The site on protease inhibitor Inh from Terriglobia poses a problem of mixed chemistry. Its strands present aliphatic side chains and a tyrosine, interspersed with polar and basic groups, while the adjoining loops carry acidic residues. A binder has to cover the nonpolar surface and also make up for the water it strips from the polar groups nearby.

Target sequence: MKTALTLFAITVLPAAAADISGSWKLDGHLENVQIHRVCTLQQTDHKLSGKCKNATDEVVLAGEVDGNNVVWKYEVTYDGSKLTLTFNGTLESATVKGSIETPGAKGDFTATKQ

Starting design, a helical minibinder of 76 residues: SLSKEEIIEEIYRIARRELRKVLKEGGKDKKSARRFLRSIENALEDKFKEKGYEDEYEKVIMMFETLAILLLNERD

Computed backbone of the complex, before any changes:
Amino acid sequence: MKTALTLFAITVLPAAAADISGSWKLDGHLENVQIHRVCTLQQTDHKLSGKCKNATDEVVLAGEVDGNNVVWKYEVTYDGSKLTLTFNGTLESATVKGSIETPGAKGDFTATKQ
Amino acid sequence: SLSKEEIIEEIYRIARRELRKVLKEGGKDKKSARRFLRSIENALEDKFKEKGYEDEYEKVIMMFETLAILLLNERD
Repeated sequence: MKTALTLFAITVLPAAAADISGSWKLDGHLENVQIHRVCTLQQTDHKLSGKCKNATDEVVLAGEVDGNNVVWKYEVTYDGSKLTLTFNGTLESATVKGSIETPGAKGDFTATKQ
Repeated sequence: SLSKEEIIEEIYRIARRELRKVLKEGGKDKKSARRFLRSIENALEDKFKEKGYEDEYEKVIMMFETLAILLLNERD
């Protein structure tokens, strides 16, 4: 137990996840509807988790990272109606850009690290 | 009379017009979303009378329902 603790004062886990982990400003567009949220992401290996919020709501995010390819989803719910948004993007520096897919519409987004 | 493609384009044009009305008017509660979907149905009723457009009509309604839900959840 004590020896393992010493070893992993060390686990420099934060450094390994620095490019995706953090706070991101999400700006998206589907037709004439705009999406603006702040997303706090955590990356562990190829897995993404996190939360995205705006002025009125907070949603849970889950996804995956494969190289520079980033995919995540979150669900919005209103009065029993549910909608899943799927974000497929490419990470380049401090920006992720890509598409938004839903059952009824497609759009585009940019996420910028804060 | 209009071709099938022209009718489909008109259906999408009407749906986008109604969406712009909601964005302009600011009424964004769940009753407004349902009333908005009903207004789409009413605006498209005459165009939908032609059999064979049921699939296209359903796609437009799904698109508009999606956008209405997003509008209600993506407020500042």

All structures and effects on binding described here are computed predictions, not measurements.

In the starting model, binder helix 3 lies across the site, with L70 against target L30, V33, L83 and L85. Helix 1 reaches target E31 and N32, and helix 2 reaches target Y78 and D79. Each mutant carries one substitution and is compared with its parent, the best design so far, here called the working design.

For the I69Y mutant, the interface with the target is predicted to be weaker. The original isoleucine, on helix 3, rests against target L83. The mutant cannot be placed reliably on the target, so its contacts are unknown, and a poor fit of the larger aromatic ring is only a plausible explanation. I69 is retained.

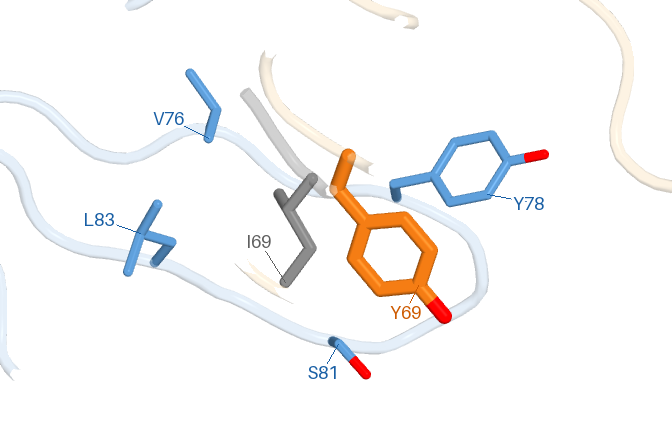
Binder substitution I69Y, with the old side chain in gray, the new one in orange, and target V76, Y78, S81 and L83 in blue. Dashes in these pictures mark polar contacts in a single prediction; the discussion ignores those that don't recur across predictions.

The binder bearing M63R is predicted to outperform the working design. Methionine at this helix 3 position lies against target G104, whereas arginine forms a salt bridge with target E31. Binder Y12 gains a hydrogen bond to E31 and binder R20 another to the target N32 backbone. Meanwhile binder R16 gives up its bridge to E31, and binder M62 and L67 lose contact with target G104 and V33, respectively. The benefit probably comes from better pairing around the acidic loop residue, and M63R is carried forward.

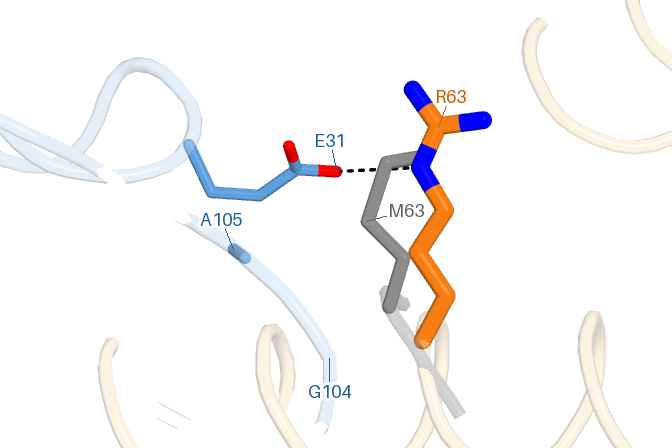
Binder substitution M63R with target E31, G104 and A105.

A33M gives a worse binder in the prediction. The alanine, on helix 2, only grazes target Y78, and methionine finds no lasting partner. The hydrogen bonds just gained by binder Y12 and R20 disappear, as does the packing of binder R34 against target D79, suggesting that the extra bulk shifts how the binder sits. The substitution is discarded.

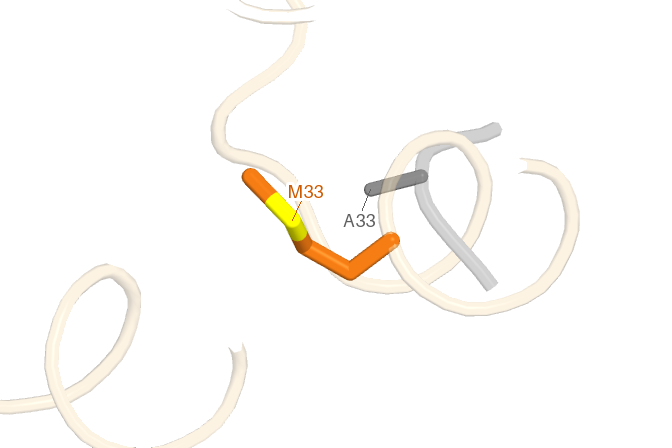
Binder substitution A33M, with the old binder superposed on the new pose and no target residue near enough to draw.

The E65K substitution is about neutral with respect to predicted affinity. Neither glutamate nor lysine at this helix 3 position keeps in contact with the target, which may be why even a reversal of charge matters so little. The working design keeps E65.

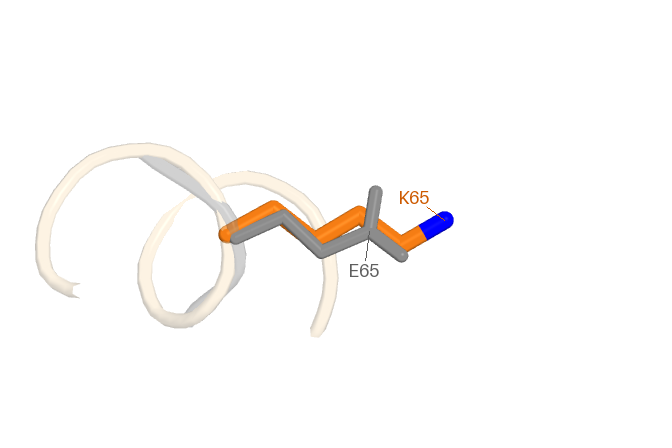
Binder substitution E65K, with no target residue within drawing range.

Against the target, R34K makes for an essentially unchanged binder in the model. Lysine reproduces what arginine does from helix 2: a backbone hydrogen bond to target Y78, and both packing and a salt bridge with target D79. The long, positive side chains appear interchangeable here, and R34 stays.

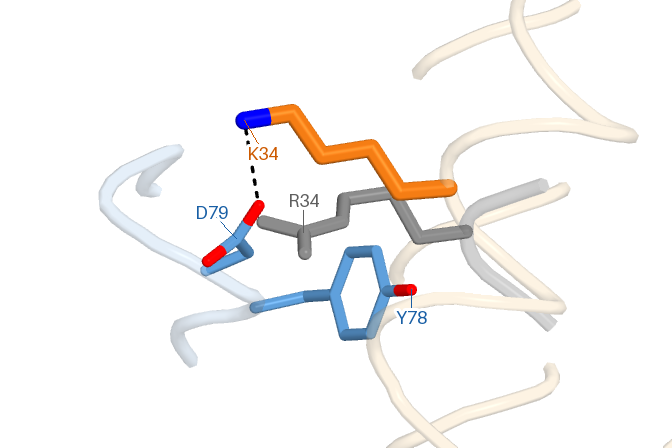
Binder substitution R34K with target Y78 and D79.

For the L67Q mutant, the modelled interface binds much as before. Leucine on helix 3 leans on target E31, while glutamine only brushes target E31, N32 and V33. Binder R63 now packs against E31, perhaps making up for the looser fit. The substitution is not adopted.

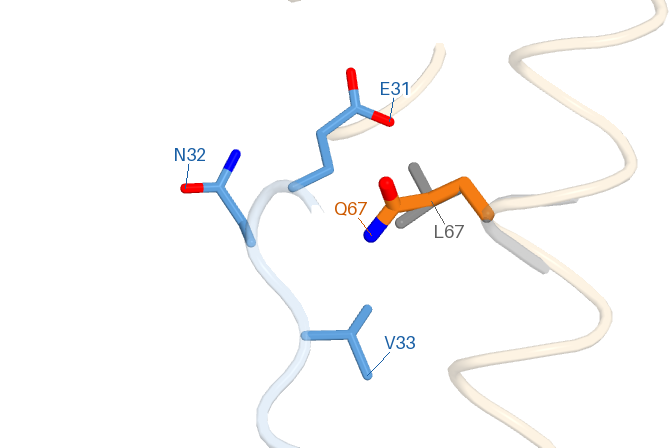
Binder substitution L67Q beside target E31, N32 and V33.

The binder bearing K30H is predicted to perform like the working design. Both residues at this helix 2 position lie against target Y78 and make a backbone hydrogen bond to it. A main-chain bond needs no particular side chain, and the imidazole ring seems an adequate replacement for the methylenes of lysine. K30 remains.

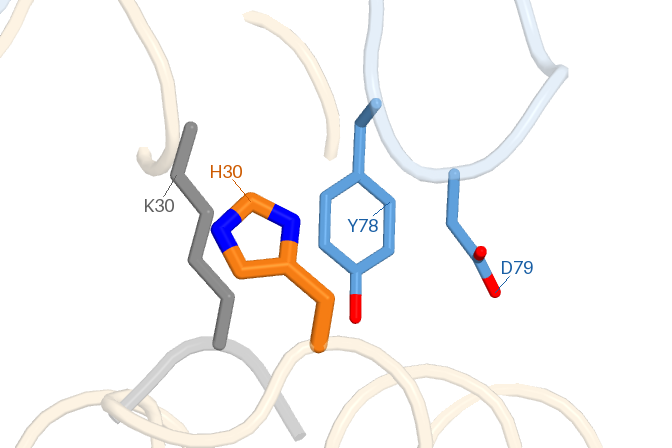
Binder substitution K30H with target Y78 and D79.

R34N brings no appreciable change in computed binding. Asparagine preserves the backbone hydrogen bond to target Y78, but replaces the salt bridge and packing at target D79 with a hydrogen bond. Taken with R34K, this suggests that a polar partner for D79 suffices and that positive charge is optional. R34 is again kept.

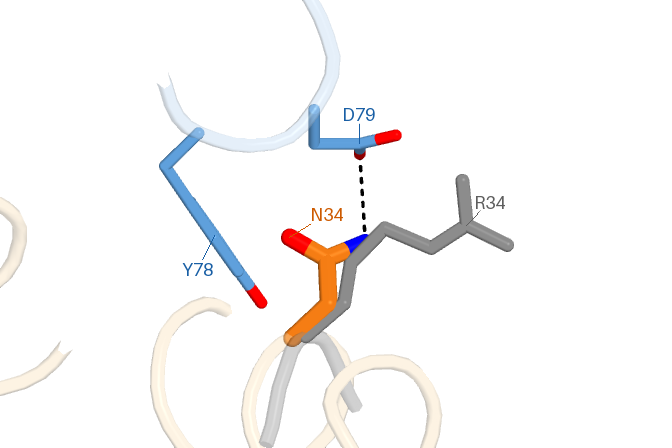
Binder substitution R34N beside target Y78 and D79.

The E74Q substitution enhances predicted affinity for the target. Glutamate, near the end of helix 3, contacts target I35, forms a salt bridge with target R37 and hydrogen-bonds to target Y74. Glutamine exchanges these for a hydrogen bond to the backbone of target Q34. Its amide can donate as well as accept hydrogen bonds and costs less to desolvate than a carboxylate, which may outweigh the lost ion pair.

Elsewhere, binder K30, R63 and I69 gain packing against target D79, E31 and S81, respectively. Binder K30 and R34 lose their backbone bonds to target Y78, and R34 no longer packs against D79. E74Q joins M63R in the working design.

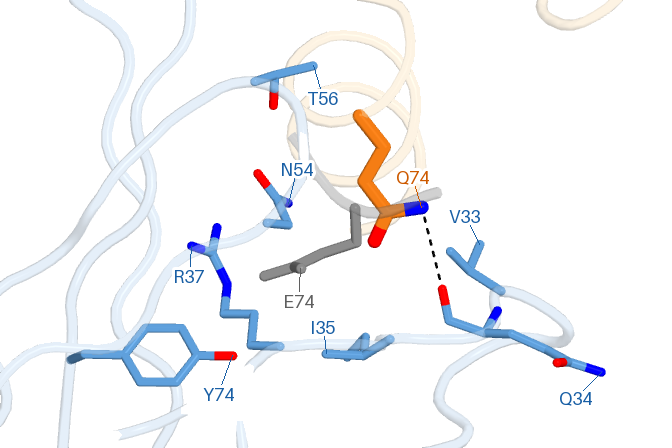
Binder substitution E74Q among target residues including Q34, I35, R37 and Y74.

Against the target, R75P is expected to make for a worse binder. Arginine at the end of helix 3 only skims target Y78, while proline settles against target N54 and A55. Binder Q74 gains contact with target V33, and binder K30 trades its packing against target D79 for a backbone bond to Y78. Binder N73, however, loses its backbone hydrogen bond to target T56. Proline, rigid and lacking an amide hydrogen, may distort the end of the helix, and it is not kept.

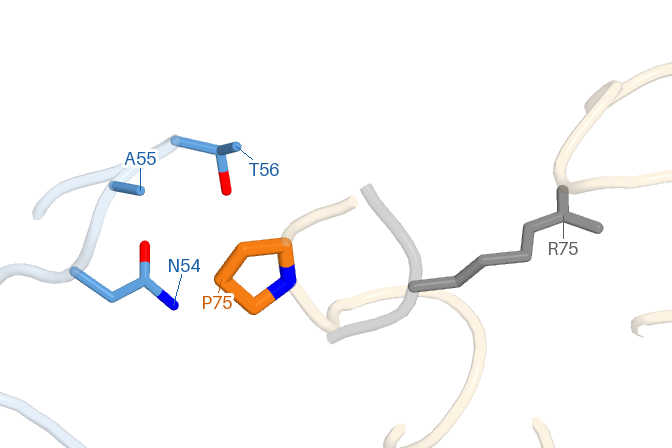
Binder substitution R75P with target N54, A55 and T56, the old binder superposed on the new pose.

For the L71Y mutant, the interface is predicted to bind about equally well. Either side chain reaches from helix 3 to target V33. Binder R16 gains polar contacts with target E31 and N32, and binder T66 meets target G104, but binder R63 and L70 lose packing against target E31 and L83, respectively. These shifts may cancel, and L71 is retained.

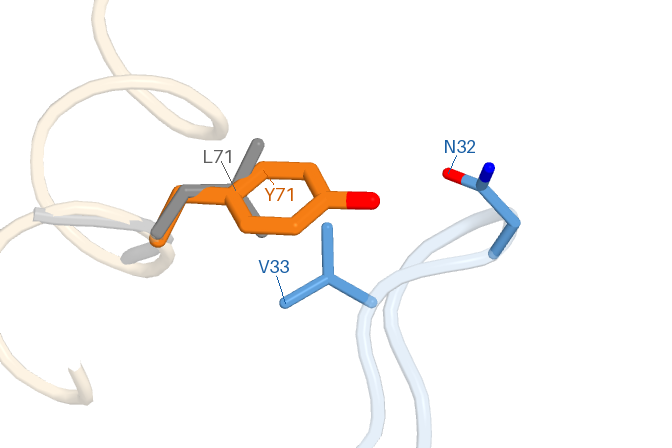
Binder substitution L71Y with target N32 and V33.

The binder bearing N73T is predicted to underperform the working design by a wide margin. Asparagine, on helix 3, sits against target V76 and hydrogen-bonds to target D57 and the T77 backbone, while its own backbone bonds to target T56. Threonine contacts target V76 and Y78, but its only hydrogen bond runs from its backbone to target N54. Binder Q74 also loses its bond to target Q34. The shorter, branched side chain apparently cannot span the partners that the amide connects, so N73 stays.

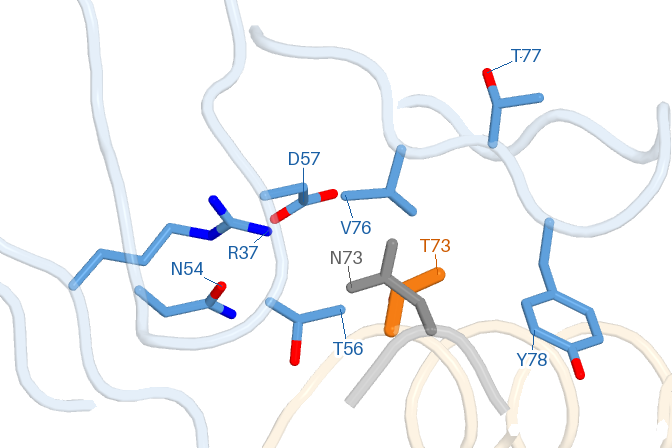
Binder substitution N73T among target residues including N54, T56, D57, V76 and T77.

Y12L yields a poorer binder in the model. The tyrosine on helix 1 hydrogen-bonds to target E31, whereas leucine has no hydroxyl and makes no persistent target contact. Binder R16 recovers its salt bridge with E31, and binder A33 and R34 gain packing against target Y78 and D79, but these gains do not seem to replace the hydroxyl. Y12 is kept.

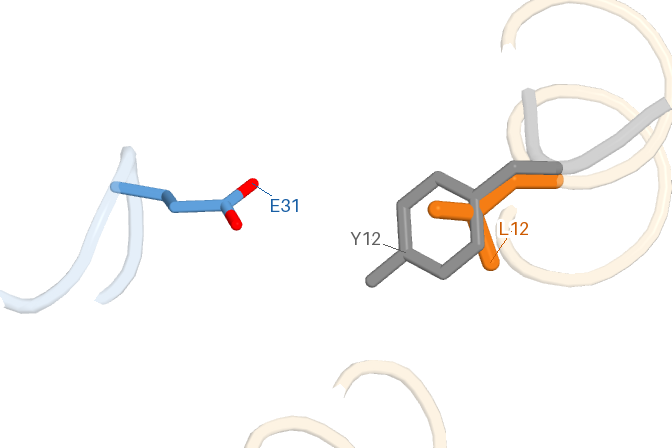
Binder substitution Y12L with target E31.

The N73D substitution greatly reduces predicted affinity. Aspartate keeps the contact with target V76 and the backbone bond to target T56, and adds a salt bridge with target R37 and a hydrogen bond to target N54. Yet the bonds to target D57 and the T77 backbone are gone, and a negative charge now sits close to D57. Repulsion probably contributes, but neutral threonine also fares badly, pointing to loss of the amide's hydrogen bonds as the shared cause. The working design is unchanged.

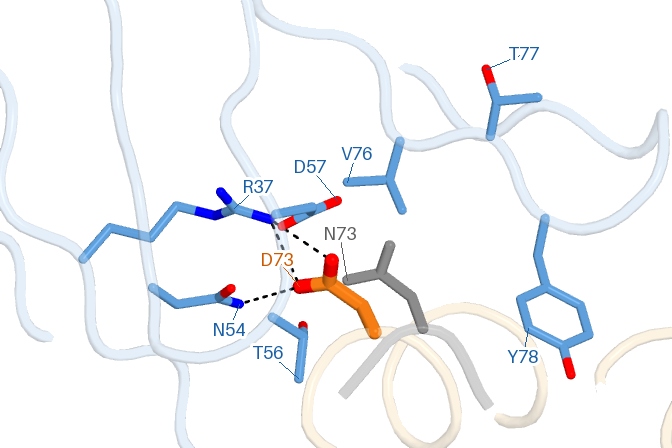
Binder substitution N73D among target residues including R37, N54, D57 and T77.

A33M, now introduced into a design that contains E74Q, makes for a far worse predicted binder. This time methionine presses against target Y78, which alanine scarcely reaches, while binder R63 loses its packing against target E31. These contacts do not explain the size of the loss. Since methionine is unfavorable in both backgrounds, room at this position may be limited, and A33 is retained.

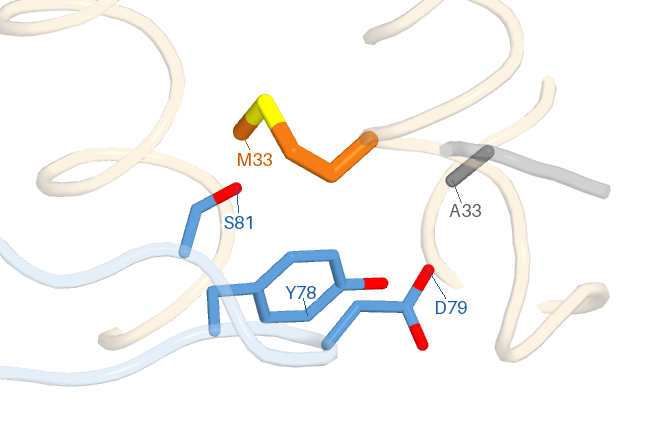
Binder substitution A33M with target Y78, D79 and S81, the old binder superposed on the new pose.

For the L72I mutant, the computed interface is much weaker. Both isomers contact target Y78 from helix 3, but with isoleucine the neighboring binder N73 loses its hydrogen bond to the target T77 backbone. Binder K30 and R34 also rearrange around target Y78 and D79. Branching at the β-carbon may displace this turn of the helix enough to misalign N73. L72 stays.

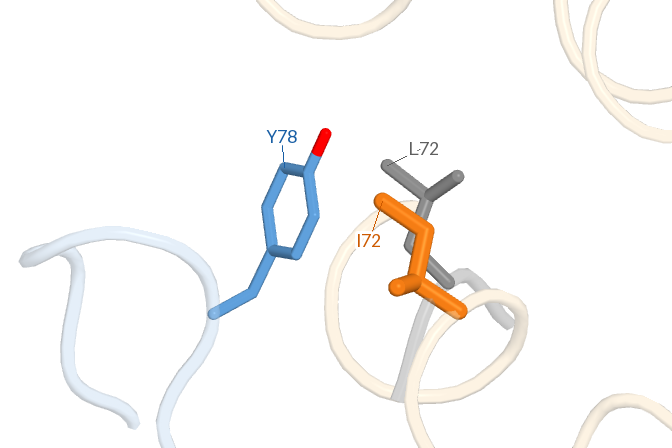
Binder substitution L72I with target Y78.

The binder bearing M62L is expected to perform on a par with the working design. Methionine on helix 3 rests on target P103, while leucine makes only glancing contact with target P103 and G104. Close packing at this spot seems to contribute little, and the substitution is not carried forward.

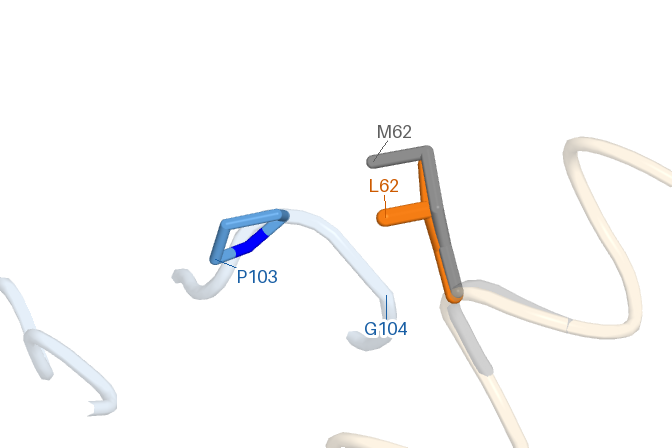
Binder substitution M62L with target P103 and G104.

T66S produces a better binder in the prediction. Threonine on helix 3 contacts target L83 and T102 and hydrogen-bonds to the target G104 backbone, while serine keeps only the L83 contact. Binder Y12 gains packing and R16 a salt bridge with target E31, and binder R34 closes on target D79. In exchange, binder R63 and L70 lose packing against target E31 and L83, and binder N73 loses its backbone bond to target T56. Removing a methyl group may let the binder settle differently, although the contacts alone do not account for the gain. T66S is adopted.

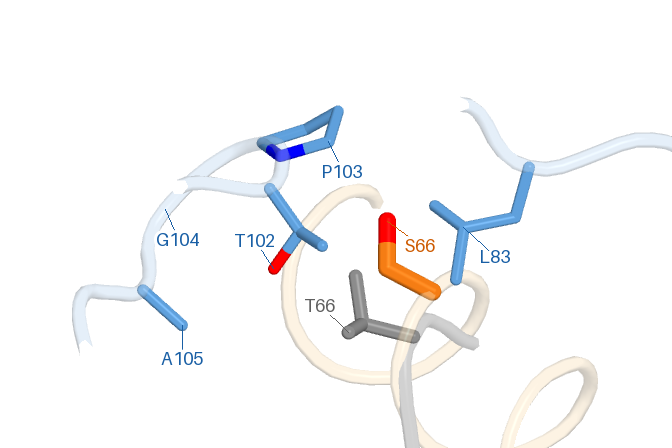
Binder substitution T66S with target L83, T102, P103, G104 and A105.

The best design overall combines M63R, T66S and E74Q. It is predicted to bind far better than the starting design, and its interface is modelled with confidence.

Final sequence: SLSKEEIIEEIYRIARRELRKVLKEGGKDKKSARRFLRSIENALEDKFKEKGYEDEYEKVIMRFESLAILLLNQRD

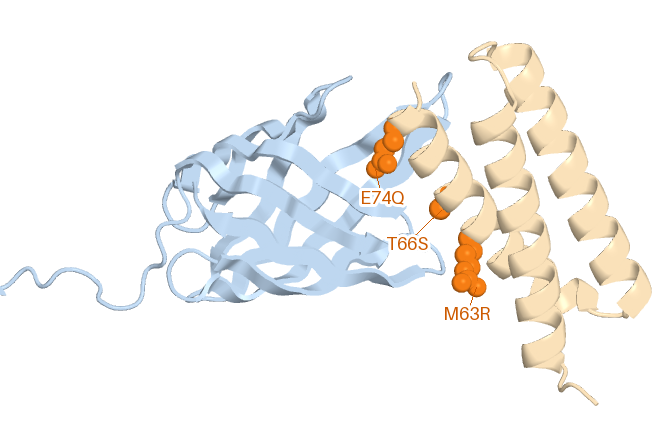
The final complex, with the target in pale blue, the binder in pale orange, and the side chains changed by M63R, T66S and E74Q as orange spheres.

For this target, the predictions favor a helix that covers the strands with nonpolar side chains and meets nearby polar groups with neutral amides. Binder I69 lies on target S81, K82 and L83, binder L70 on target L30, V33 and I35, and binder L72 on target Y78. Isoleucine is preferred to tyrosine at 69 and leucine strongly preferred to isoleucine at 72, while the role of L70 is inferred from its contacts alone. Binder position 73 calls for asparagine, which links target D57 to the T77 backbone, and position 74 does better with glutamine bonded to the target Q34 backbone than with a salt-bridging glutamate.

Around target E31, the predictions favor hydrogen-bond donors and positive charge, supplied by binder Y12 and R63 and joined in the final model by R16. Small side chains suit binder positions 33 and 66, whereas positions 30, 34, 62, 65, 67 and 71 tolerate the replacements tried. The changes to avoid are added bulk at binder 33 or 69, β-branching at 72, threonine or aspartate at 73, proline at 75, and loss of the tyrosine at 12.